Q: The target is a DinB family protein from Cytophagia.

Target sequence: MTLLQNTNLDILSQLKDLLIRISPKAYSTPLPLLHGSSVGQHVRHTLEFYQCLLEQGPLGFVDYDARRRDIRLENDPDFSFSAAQMVADALVQTNLSTSITLKTSFAENEPEEIQTSFARELVYMAEHAIHHFAIMKIALREQFPELTMPPNFGVAYSTVKYREGQQT

Starting minibinder: MNIFELSPEEFMEFLDNYDFEEAREYMELYLEYLRREGVYTDYEIDALRYIFERHIYAAARRRERRRRRRR

A: All structures and binding effects here are computational predictions, with no experimental measurements behind them.

Q: Does changing the binder's Tyr43 to Phe, Leu48 to Ile and Arg54 to Ser strengthen binding?

A: No, predicted binding gets weaker. In the starting design's third helix, Tyr43 packs against target Ile130, Leu48 meets target Ile138, and Arg54 grazes target His35. The variant has no reliable placement, so the cause is unclear. The starting design remains the template, the best so far, on which changes are made.

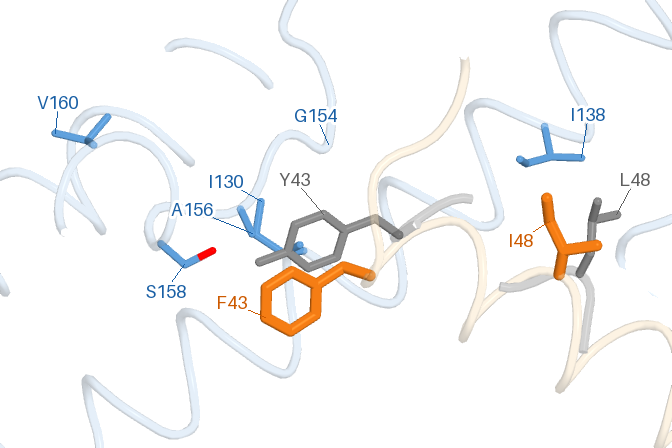
Tyr43 to Phe and Leu48 to Ile near target Ile130 and Ile138, with old side chains gray, new ones orange and target residues blue. The close-ups each come from a single predicted structure, whose polar contacts are dashed; the description keeps to bonds found in a majority of the models.

Q: Predict the effect of binder Tyr50 to Met on complex formation.

A: It is predicted to be disfavoured. Tyr50, in the third helix, rests against target His131 and Ile135, whereas the Met variant cannot be placed confidently. A flexible chain may be a poor substitute for a broad ring here.

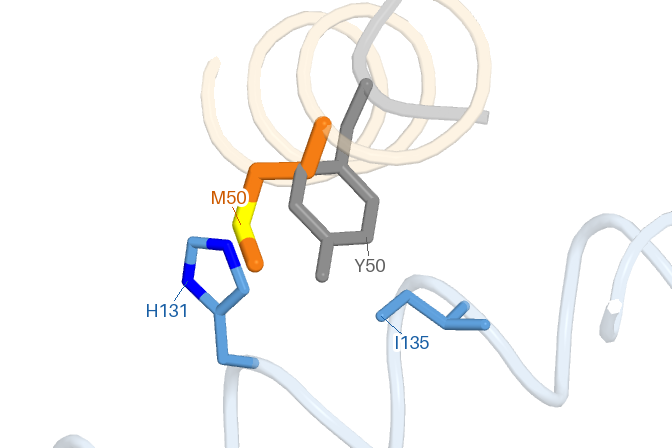
Tyr50 to Met beside target His131 and Ile135.

Q: How should binder Ser7 to Leu, Leu48 to Arg and Tyr50 to Trp rank against the template?

A: Below it in predicted binding, with an uncertain pose. Ser7, in a loop, only brushes target Glu142. Arg48 would bring charge to the hydrophobic target Ile138, and Trp50 would add bulk, but neither can be singled out.

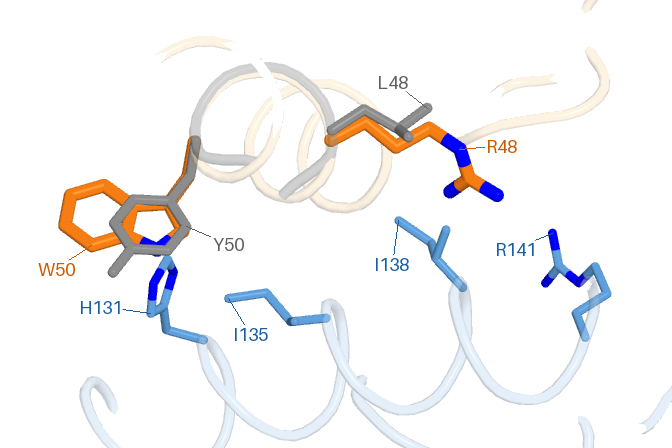
Tyr50 to Trp and Leu48 to Arg near target His131, Ile135 and Ile138, overlaid on the template's pose.

Q: Rate binder Met12 to Leu with Tyr43 to Phe: helps, hurts or neutral?

A: It is predicted to hurt. Met12, in the first helix, lies against target Leu33, and Tyr43 against target Ile130. Both changes are conservative, yet no dependable pose emerges, and the contacts do not explain why.

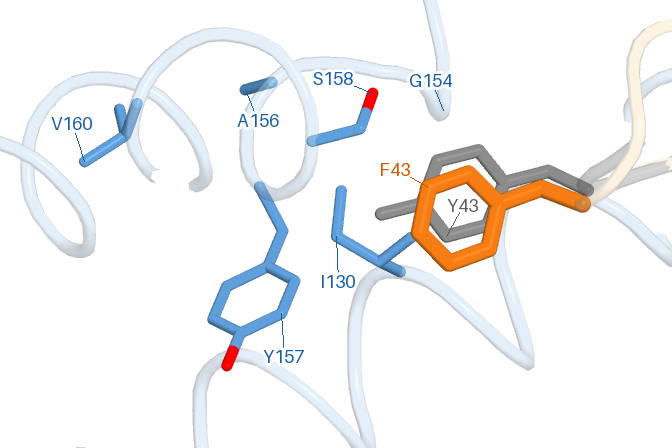
Tyr43 to Phe near target Ile130 and Ala156.

Q: Would binder Pro8 to Tyr, Leu48 to Arg and Ile51 to Phe be expected to raise or lower binding?

A: Lower it, most likely. Pro8, in the first helix, contacts target Leu33 and Glu142, while Ile51, in the third, bridges target Leu33 and Ile135. Larger side chains might crowd these sites, but the variant's placement is too uncertain to tell.

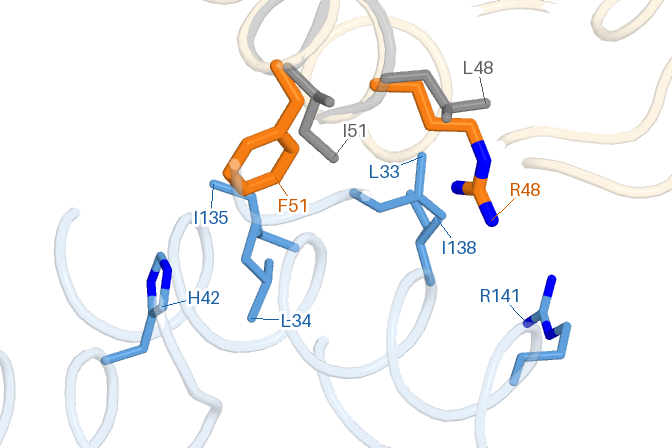
Ile51 to Phe and Leu48 to Arg near target Leu33, Ile135 and Ile138, overlaid on the template's pose.

Q: Do binder Val39 to Asp, Tyr40 to His and Tyr50 to Thr strengthen binding?

A: No, modelled binding weakens and the pose is unreliable. Loop residues Val39 and Tyr40 only skim target Arg141, with Tyr40 also near Glu142. Losing the ring at 50 is a plausible cause, though it is not isolated here.

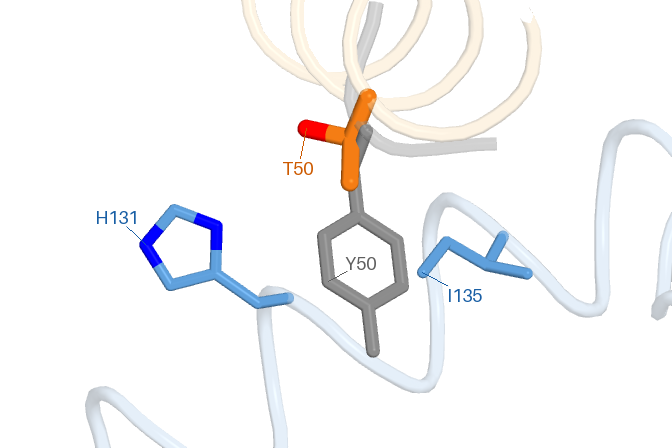
Tyr50 to Thr beside target His131 and Ile135.

Q: What does binder Arg54 to Ser alone do to complex formation?

A: It is predicted to leave it about the same. Ser54 packs against target His35, which Arg only grazed, without evident benefit. The first variant's loss therefore probably involves its other changes. The template stays.

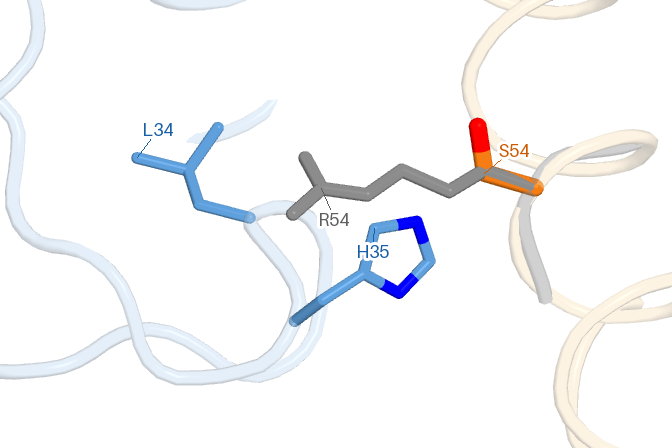
Arg54 to Ser near target Leu34 and His35.

Q: Where should binder Ser7 to Lys, Met12 to Leu and Ala58 to Asn rank?

A: Below the template in predicted binding, with no trustworthy placement. Ser7 hardly reaches the target, and Ala58, in the third helix, has no steady contact. Leu12 recurs in a weaker variant, but again in company, so its role is unresolved.

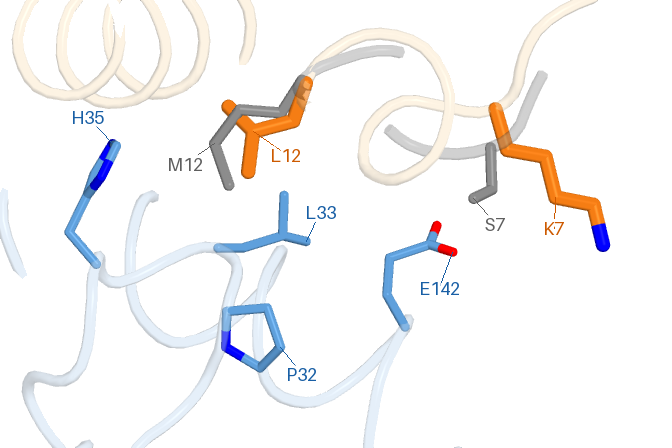
Met12 to Leu and Ser7 to Lys near target Leu33 and Glu142.

Q: Do binder Glu9 to Leu, Asp16 to Glu and Glu25 to Arg help, hurt or make no difference?

A: They help greatly in the predictions, and this variant becomes the template. Leu9, in the first helix, packs against target Pro32 and Leu33 as Glu did, while binder Pro8 loses Leu33. Leucine plausibly suits this nonpolar patch better than a carboxylate. Positions 16 and 25, in the first and second helices, make no steady target contact before or after, but may contribute indirectly.

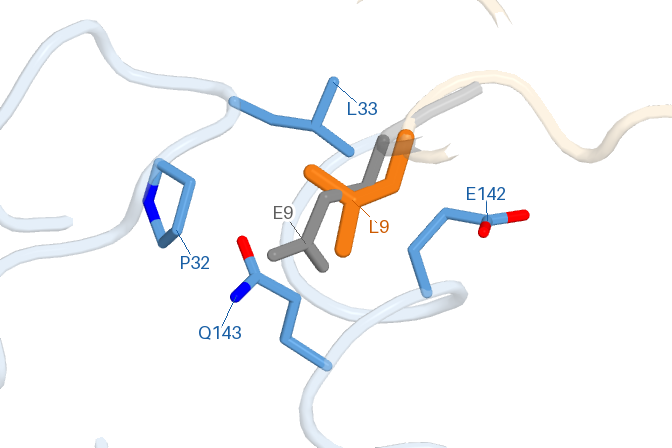
Glu9 to Leu beside target Pro32 and Leu33.

Q: Would binder Leu9 to Val be expected to raise or lower binding?

A: Lower it, most likely. Val keeps target Leu33 but loses Pro32, suggesting that leucine's reach matters. Other contacts shift too: binder Pro8 regains target Leu33, and binder Ile51 trades target Ile135 for His35.

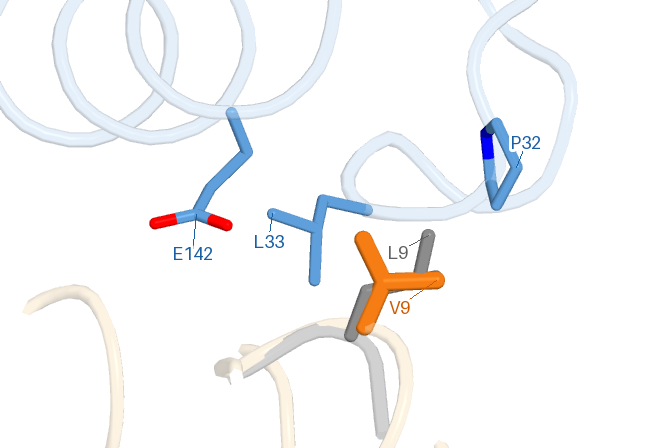
Leu9 to Val beside target Pro32 and Leu33.

Q: Do binder Met12 to Ser and Tyr43 to Glu strengthen binding?

A: Yes, predicted binding strengthens, and both enter the template. Ser12 only brushes target Leu33, where Met covered Pro32 and Leu33. Glu43 keeps target Ile130 but gives up Ala156. Meanwhile binder Ile51 gains target Leu34, and binder His55 hydrogen-bonds to the target's Leu33 backbone and takes over from Arg54 against target His35. Smaller side chains may let the third helix settle against this loop, though neither change can be credited alone.

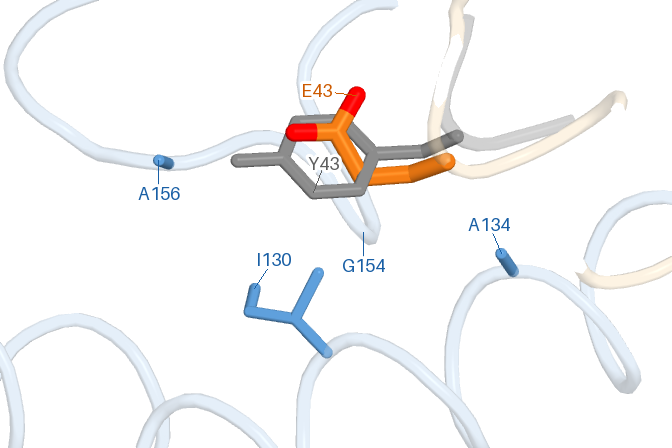
Tyr43 to Glu near target Ile130 and Ala156.

Q: Predict the effect of binder Arg54 to Ile on complex formation.

A: It is predicted to be favoured, and Ile54 joins the template. Arg now only grazes target Ser37, whereas Ile packs against target His35. Ser also reached His35 in an earlier template without a gain, so the larger hydrophobic surface may be what counts.

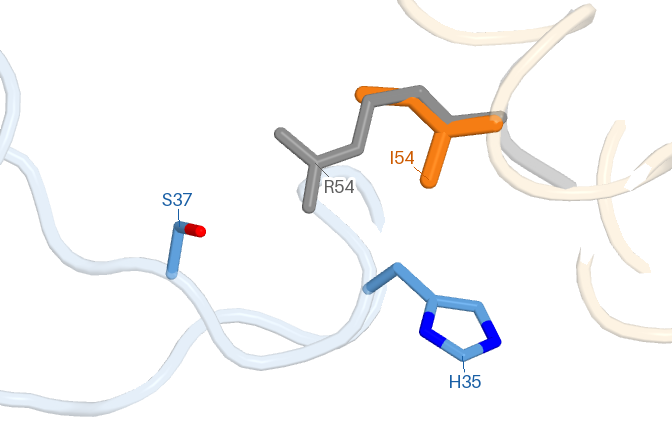
Arg54 to Ile near target His35 and Ser37.

Q: How should binder His55 to Lys rank against the template?

A: Below it in predicted binding. Lys keeps the packing on target His35 but loses histidine's hydrogen bonds to the backbone of target Pro32 and Leu33. Binder Ile51 and Ala58 also lose target Ile135 and His35, respectively. New hydrogen bonds from binder Glu43 to target Ala156 and Thr159 apparently do not compensate.

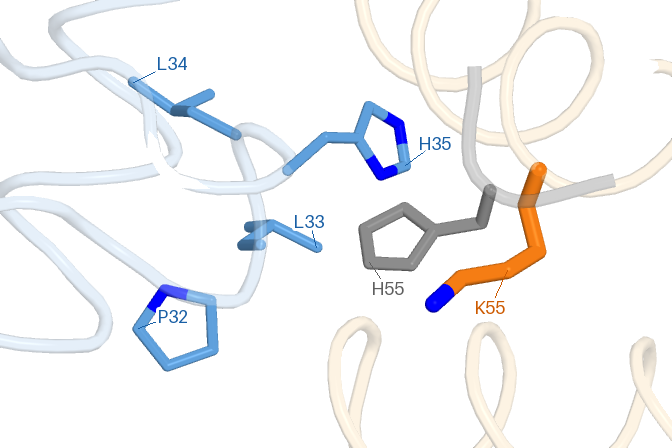
His55 to Lys beside target Pro32, Leu33 and His35.

Q: Rate binder Ser7 to Thr, Pro8 to His and Arg65 to Ala: helps, hurts or neutral?

A: The combination is predicted to hurt badly, leaving no credible pose. Pro8 packs against target Glu142 in the template, while Ser7 scarcely touches it and Arg65, in the third helix, has no steady contact. That makes Pro8 the likeliest suspect.

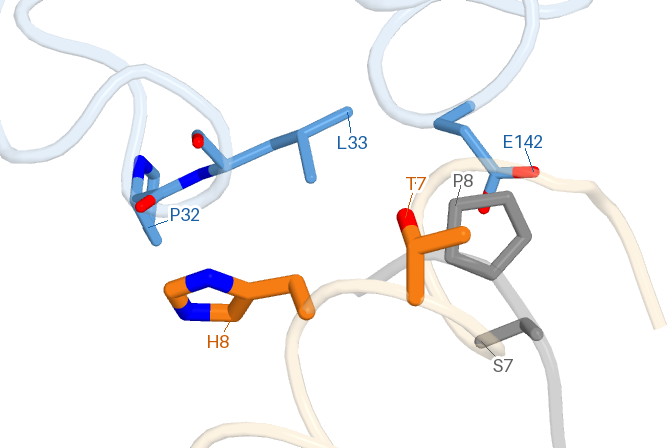
Pro8 to His and Ser7 to Thr near target Glu142, overlaid on the template's pose.

Q: Would binder Tyr50 to His and Ala58 to Ile be expected to raise or lower binding?

A: Lower it, most likely. His50 still meets target His131 and Ile135, and Ile58 meets target His35 as Ala now does, but binder His55 loses its bond to the target's Pro32 backbone. Either the smaller ring or the added bulk could be responsible.

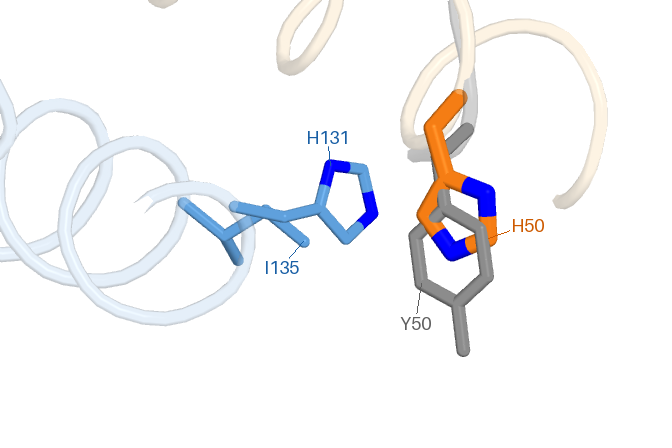
Tyr50 to His beside target His131 and Ile135.

Q: Do binder Pro8 to Ser and Arg62 to Ser strengthen binding?

A: No, predicted binding gets much weaker. Ser8 leaves target Glu142 and merely grazes Pro32, and binder Leu9 loses both target Pro32 and Leu33. Position 62, in the third helix, loses a faint contact with target His35, and binder Glu43 gains target Val155 and Ala156. Proline may position the first helix so that Leu9 reaches its patch, although it is never changed alone.

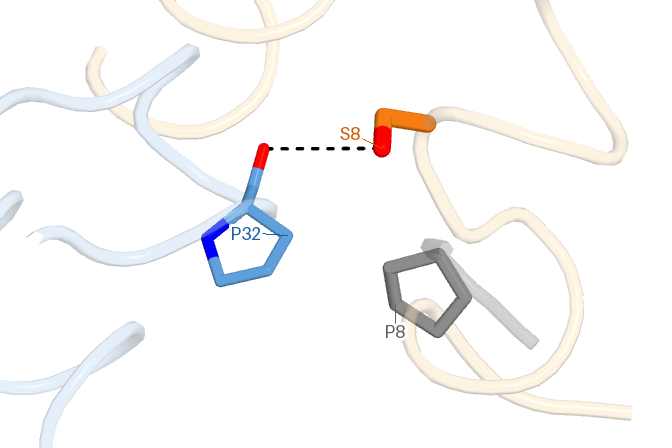
Pro8 to Ser near target Pro32, with the old binder overlaid on the new pose.

Q: Which design is best overall?

A: The template carrying Glu9 to Leu, Met12 to Ser, Asp16 to Glu, Glu25 to Arg, Tyr43 to Glu and Arg54 to Ile. Its predicted binding is far better than the starting design's, and its interface is confidently modelled.

Final sequence: MNIFELSPLEFSEFLENYDFEEARRYMELYLEYLRREGVYTDEEIDALRYIFEIHIYAAARRRERRRRRRR

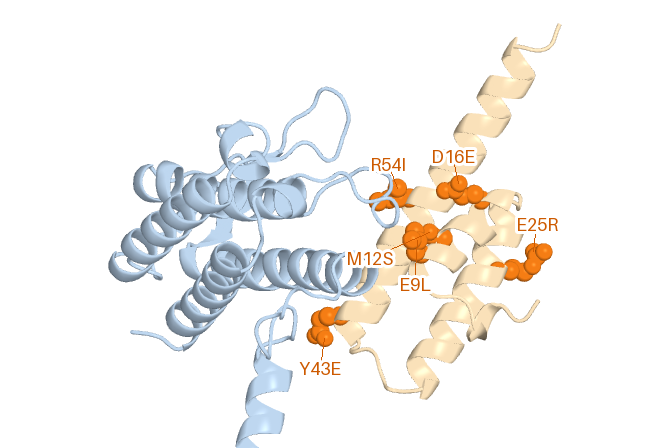
The final complex, with the target pale blue, the binder pale orange and changed side chains as orange spheres.

Q: What does this target want from a binder?

A: The predictions favour close packing on two neighbouring surfaces. At the target's Pro32 to His35 loop, they favour a hydrophobic side chain with leucine's reach at binder position 9, isoleucine at 54, and His55 for backbone hydrogen bonds, with Pro8 alongside on target Glu142.

Along the target helix from Ile130 to Arg141, the best design uses nonpolar Ala47, Leu48 and Ile51 and the Tyr50 ring, while binder Glu44 forms salt bridges with target Lys137 and Arg141. Binder positions 12 and 43 need not be large and hydrophobic, since Ser and Glu are favoured there as a pair.

The predictions argue against Val at 9, Lys at 55 and Met at 50. Replacing Pro8 or Leu48 also looks risky, though that evidence comes only from combined changes.